# A helical minibinder on a streptococcal DUF3284 protein

The surface covered by this binder is part sheet and part helix. It belongs to a DUF3284 domain-containing protein from *Streptococcus*, whose strands offer a patch of aromatic and aliphatic side chains, while its helices mix nonpolar residues with amides and charges. The binder was a 71-residue miniprotein of three helices.

Target sequence: MIVTKQGEVPQKALFEAIVASLKKDYYESTKRVLEDSDIKTGLTYIKSFGAKNQHQVRITLEYFDAPNVYGVTFSSNRGKQHISYLLEEKAPQTTLITYQQENEITDVFQKANQFLMEKILKKSLERQIDAQLTGMIKYVKENNQEIENELTL

Starting binder sequence: SNEEIVEELLKDIESVLEKVKKKTTYAAILFDVGLINYFVPNVSIYDGPDSDAVKRVKEFAQELKEVLEKV

Computed backbone of the complex, before any changes:
Amino acid sequence: MIVTKQGEVPQKALFEAIVASLKKDYYESTKRVLEDSDIKTGLTYIKSFGAKNQHQVRITLEYFDAPNVYGVTFSSNRGKQHISYLLEEKAPQTTLITYQQENEITDVFQKANQFLMEKILKKSLERQIDAQLTGMIKYVKENNQEIENELTL
Amino acid sequence: SNEEIVEELLKDIESVLEKVKKKTTYAAILFDVGLINYFVPNVSIYDGPDSDAVKRVKEFAQELKEVLEKV
């Protein structure tokens, strides 16, 4: 699944928002602070969920080429999901974002159901991802304006 | 059973969605959104195309979209 959106924001500011999200999630999951020097391909941690944190997925940073590419994997005994953000600068304040998602299902007997379900849910998932990218662009615009105002004082 | 797997997945999606609703910044929710999107296809695999579980998954996707539009 591929979703593309153009945002009127700098490429570096968008990429920094993704990095900030990684740092927040890492701290929430591990109670340790992620330093910039630790952010490289192969970084991995456990994210817990469920009402009693009884369930886990593994987060792995697969691609990290700042400010151009960010890729992570969510994995468990149920399968893997690969998510990537490709950022392309079109102008100093204009960035093209390409979101890609691929799912690998561990249970081979369920692969036919996976294909059918992905077709049935495709439109709903694409709309939700478009809203995710819109929210990211809005967040960066609001924070980018805040930073610029402080620097002009 | 498939029914038990589906019910567990739906409870997990709902739990994460409730956490997302309480957070105030986009940066705080990005990975929780990713986790919800990880589970959505898994629910559909076990319960079939016309199930109540698929209908609930579409409802969760719409709720998440609405939350993301407000953040």

All the structures and outcomes described here were computed rather than measured, by predicting each complex and scoring its interface. Each design made one change to the incumbent, the best binder up to that point, and was compared with it.

## 1. K19→Y

K19, in the binder's first helix, only grazed target N53. With tyrosine there, the design scored far below the starting binder.

The variant could not be placed on the target with confidence. The change traded a flexible cation for a bulky ring, but the lysine's marginal contact did not explain so large a loss.

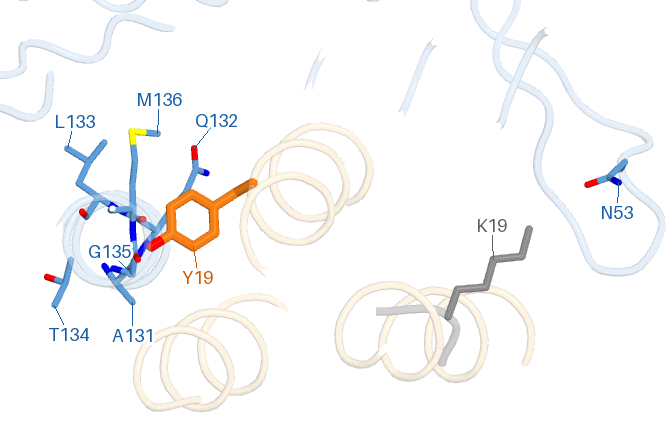
K19→Y laid onto the incumbent's pose, with the old side chain in gray, the new one in orange, and target residues, including N53, Q132 and M136, in blue. Each close-up shows one of several predicted models, with close polar atoms joined by dashes; a bond that most other predictions lack is treated as absent in the text.

## 2. A27→W

Near the start of the binder's second helix, A27 lay against target K24 and Y139, and its backbone hydrogen-bonded to target S21. Predicted affinity fell with tryptophan.

No reliable binding geometry emerged. A site that held a methyl group probably had too little room for an indole.

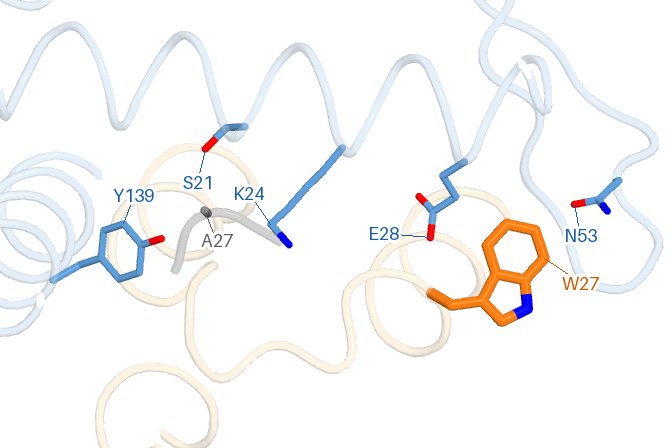
A27→W superimposed on the incumbent's pose, near target S21, K24, E28 and Y139.

## 3. L35→F

L35, in the second helix, rested on target K47, F49, V57 and F74, all in strands. The phenylalanine design was far less likely to bind, by the model.

Its position on the target was uncertain. Both side chains are hydrophobic, so shape was the likely difficulty: a rigid, flat ring may not fit where a branched leucine did.

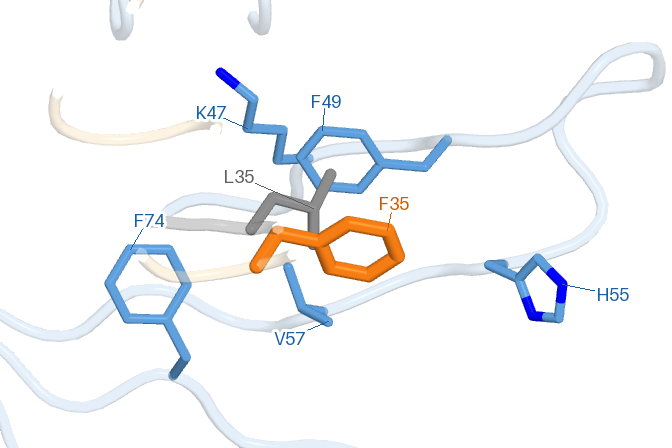
L35→F with target K47, F49, H55, V57 and F74.

## 4. D47→A

D47, in the loop after the binder's second helix, made no lasting contact with the target. The modelled interaction got stronger with alanine, and this design became the incumbent.

Alanine had no steady partner either, although binder L68 gained contact with target Q128. Removing the charge may have altered the loop's shape or electrostatics, but the local contacts offered no explanation.

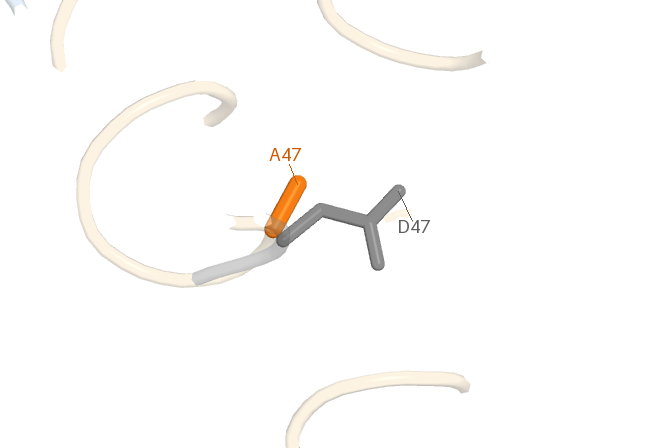
D47→A, with no target residue near enough to be drawn.

## 5. S15→Y

S15, in the first helix, lightly brushed target G50 and A51. Tyrosine left predicted affinity about the same and was not kept.

The ring did settle against both residues. Glycine and alanine offer little surface, so the added packing may have been too shallow to matter.

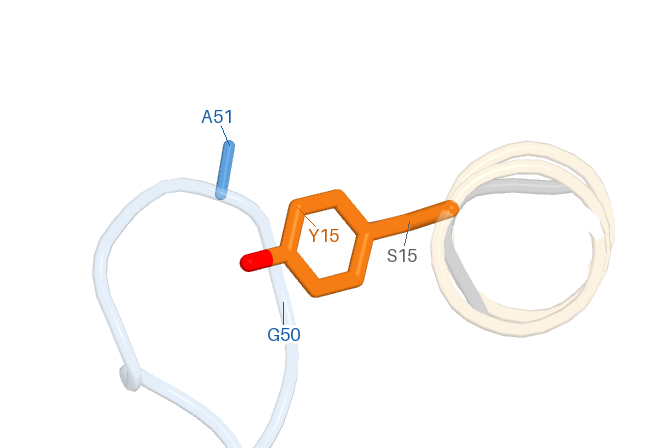
S15→Y beside target G50 and A51.

## 6. E8→H

In the incumbent, E8 of the first helix leaned on target H55 and hydrogen-bonded to it. The histidine design scored about level, and glutamate stayed.

Histidine held no consistent contact with the target, which suggested that the link to H55 had contributed little.

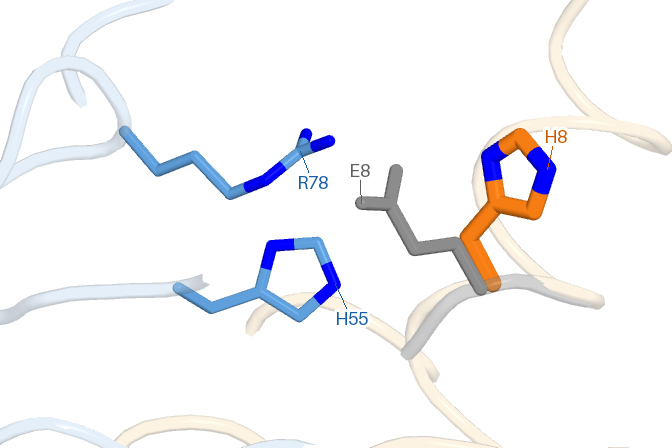
E8→H near target H55 and R78.

## 7. E8→Q

The same glutamate, the partner of target H55, was next replaced by its neutral amide. This design was about as likely to bind as the incumbent, by the model, and was set aside.

Glutamine retained the hydrogen bond to H55. Together with the histidine design, this implied that neither the bond nor the negative charge counted for much here.

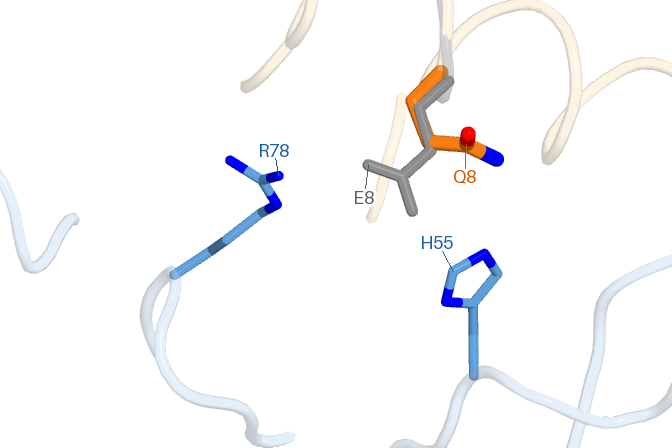
E8→Q near target H55 and R78.

## 8. L68→K

L68, late in the binder's third helix, lay against Q128, A131 and Q132 of a target helix. With lysine, predicted affinity fell sharply.

Lysine only skimmed those residues. Elsewhere, binder N37 lost its hydrogen bond to target Q128, and binder A27 and Y38 lost contact with target K24 and V57, respectively. New contacts with target R78 and Q110 did not compensate. The leucine probably helped seat the whole binder in a way that a charged, flexible chain could not.

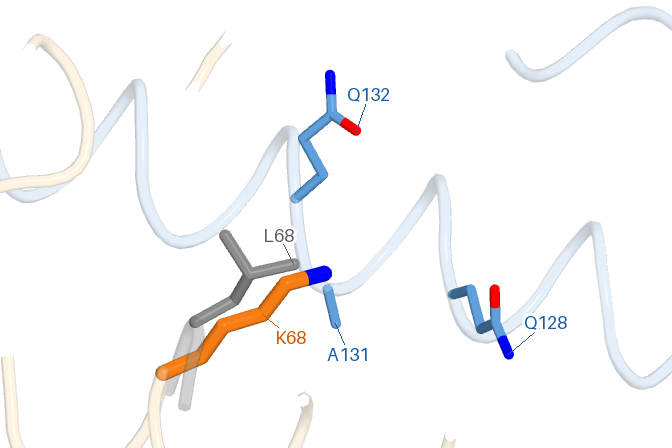
L68→K with target Q128, A131 and Q132.

## 9. D32→Y

D32, in the second helix, formed a salt bridge with target K47 while lying close to the like charges of target D25 and E28. The modelled interaction got much weaker with tyrosine.

The prediction gave no dependable arrangement of the complex. Any relief from repulsion was presumably outweighed by the ring's bulk, the loss of the salt bridge, or both.

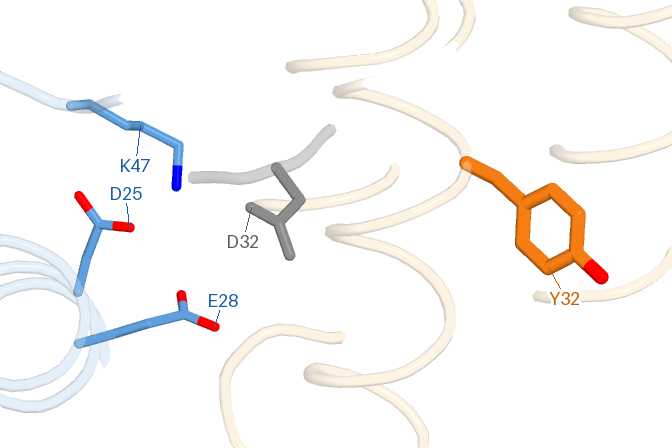
D32→Y laid onto the incumbent's pose, with target D25, E28 and K47.

## 10. Y26→I

Y26, at the head of the second helix, covered target Q132, G135, M136 and Y139 and hydrogen-bonded to the backbone of Q132. The isoleucine design scored far above the incumbent and replaced it, carrying D47→A along.

Isoleucine kept the packing on G135, M136 and Y139 but gave up Q132, hydrogen bond included. A compact aliphatic group may have suited this largely nonpolar patch better than a long ring with a hydroxyl to accommodate. A hydrogen bond need not be a net gain, since its partners must first shed water.

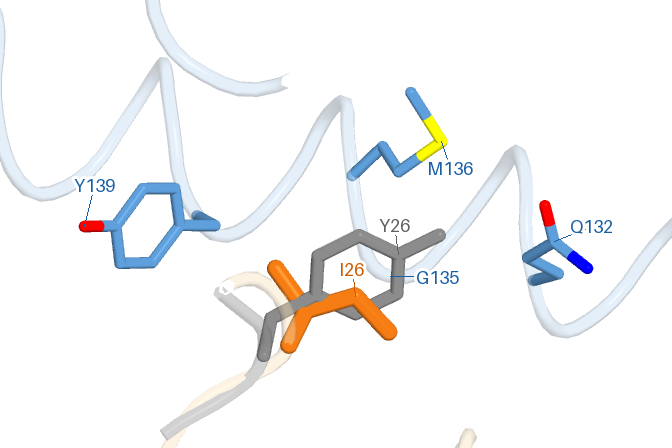
Y26→I with target Q132, G135, M136 and Y139.

## 11. G34→D

G34, midway along the second helix, was just within reach of target F74, Q81 and I83. Aspartate was expected to hurt binding, and glycine remained.

The new side chain pressed against target F74, I83 and Y85 and hydrogen-bonded to target Y85 and Q132. The first helix gained some packing, but binder K19 came near the like charge of target K47, and binder A27, F31 and L35 lost packing on target K24, S21 and F49, respectively. Burying a carboxylate and disturbing its neighbors probably cost more than the new bonds returned.

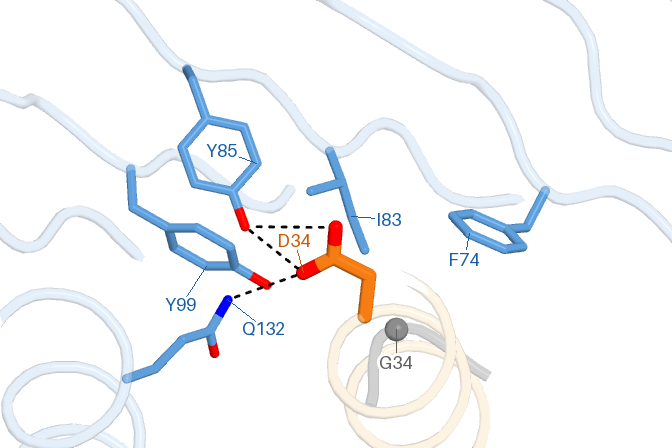
G34→D among target F74, I83, Y85, Y99 and Q132.

## 12. L64→F

L64, in the third helix, rested against target Q128. Phenylalanine made the design much less likely to bind, by the model.

The ring scarcely met Q128, and the only gain elsewhere was packing between binder E8 and target H55. These small shifts did not account for the size of the loss; the ring may have disturbed the fit between the binder's own helices.

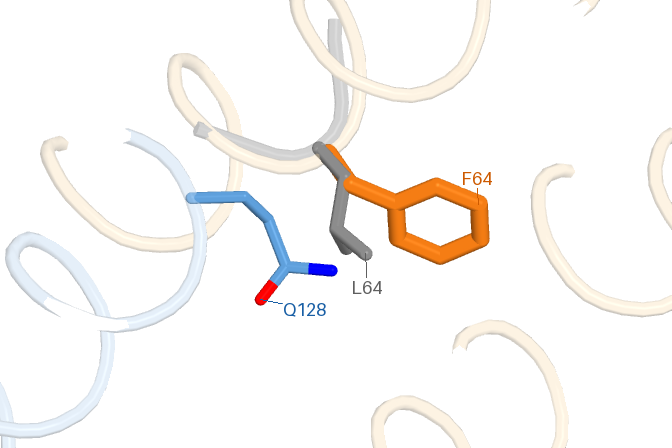
L64→F beside target Q128.

## 13. P41→F

P41, in the later part of the second helix, touched target N103. Predicted affinity rose with phenylalanine, and the change joined D47→A and Y26→I in a new incumbent.

The ring kept N103 and also reached target G79, K80 and Q114. Binder Y38 added packing on target S75 and a backbone hydrogen bond to target Q81, while the backbone of binder S44 bonded to target N113. In exchange, target K47 lost its salt bridge with binder D32 and its contact with binder L35, and target F49 parted from binder D12. The gain plausibly came from filling open space, though removing a proline may also have relaxed the helix.

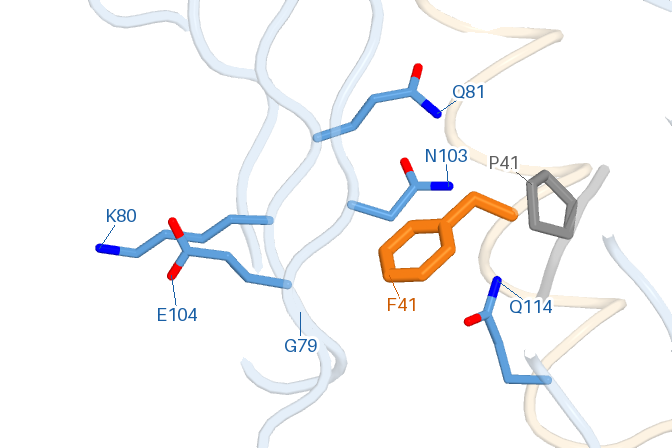
P41→F with target G79, K80, N103 and Q114.

## 14. A27→P

Binder A27 now sat against target S21, K24 and Y139, its backbone still bonded to S21. The modelled interaction was essentially unchanged with proline, so alanine was retained.

Proline preserved these contacts and added target A20. Its compact ring is often tolerated in the first turn of a helix, and the contrast with tryptophan pointed to a size limit.

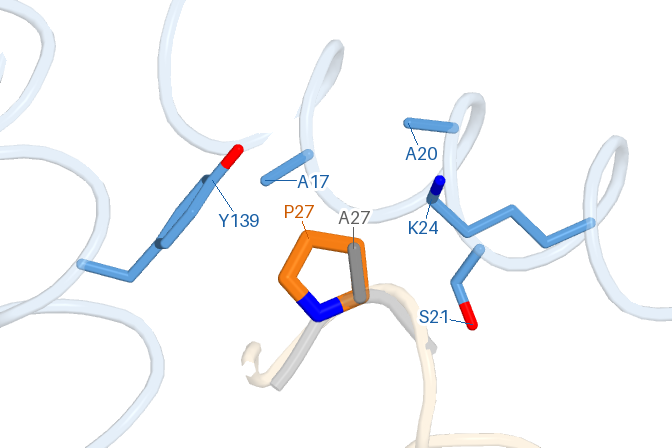
A27→P with target A17, A20, S21, K24 and Y139.

## 15. F31→M

F31, in the second helix, lay across target S21, L22 and D25. Methionine was expected neither to help nor to hurt, and it was not carried forward.

It kept D25, reached target F74 and made a backbone hydrogen bond to S21, while the packing on S21 and L22 disappeared. The flexible chain apparently traded one set of contacts for another of similar worth.

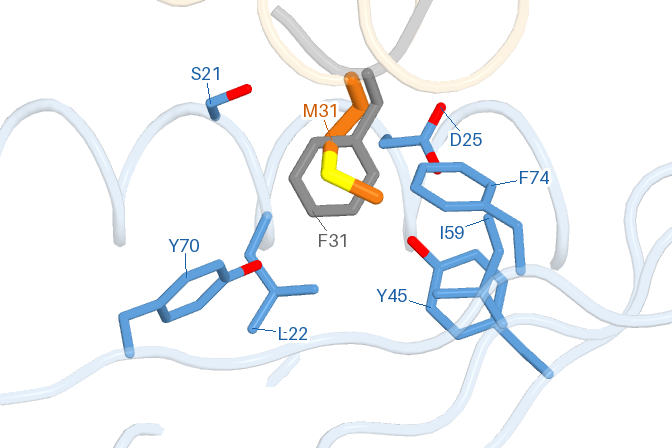
F31→M with target S21, L22, D25 and F74.

## 16. L68→M

Binder L68 still rested on target Q128, A131 and Q132. The methionine design scored about the same as the incumbent, which kept its place.

Methionine met the same residues. It resembles lysine in being long and unbranched, so the lysine design's loss was more plausibly due to charge than to shape.

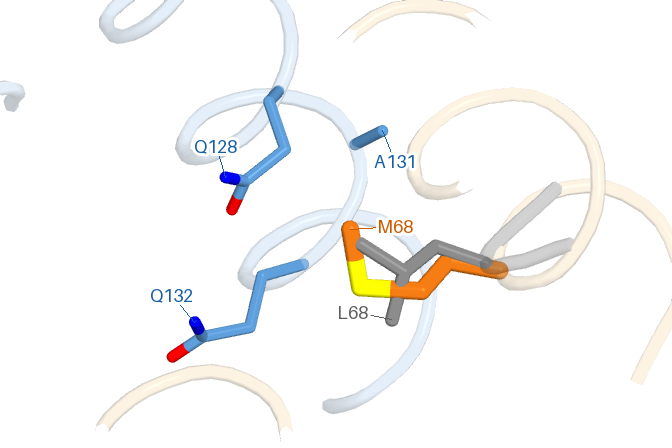
L68→M with target Q128, A131 and Q132.

## The best design

The best of the series was design 13, which combined Y26→I, P41→F and D47→A. It scored far above the starting binder, and its interface was predicted with confidence.

Final binder sequence: SNEEIVEELLKDIESVLEKVKKKTTIAAILFDVGLINYFVFNVSIYAGPDSDAVKRVKEFAQELKEVLEKV

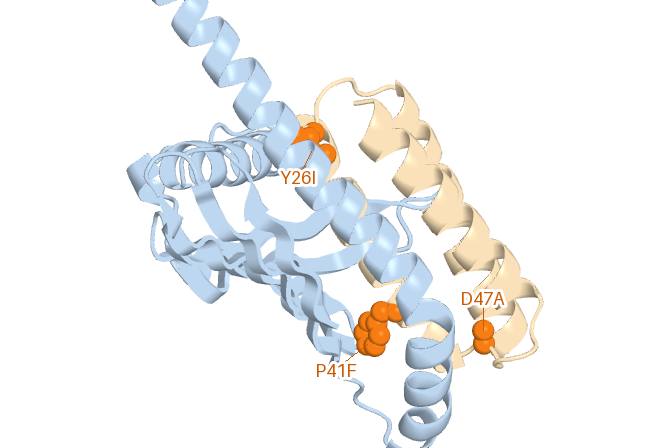
The whole final complex, with the target in pale blue, the binder in pale orange, and the side chains that differ from the start as orange spheres.

## What the target wants from a binder

In the predictions, the binder's second helix carried most of the interface. They favored a compact aliphatic residue at position 26, a small one at 27, leucine over phenylalanine at 35, and phenylalanine over proline at 41. Position 31 accepted either phenylalanine or methionine. Binder L30, N37 and Y38 also engaged the target, Y38 extensively, but no alternatives were tried there.

The third helix supplied support along a target helix, where the predictions favored leucine at binder position 64 and a nonpolar leucine or methionine at 68. Alanine was preferred to aspartate at loop position 47, for unclear reasons. Positions 8 and 15 in the first helix were indifferent to the changes tried.

The predictions argued against aspartate at binder position 34, lysine at 68, and the aromatic replacements tried at 19, 27, 32, 35 and 64. Overall, they favored nonpolar side chains sized to the available space, and gave no dependable reward for an extra hydrogen bond or contact alone.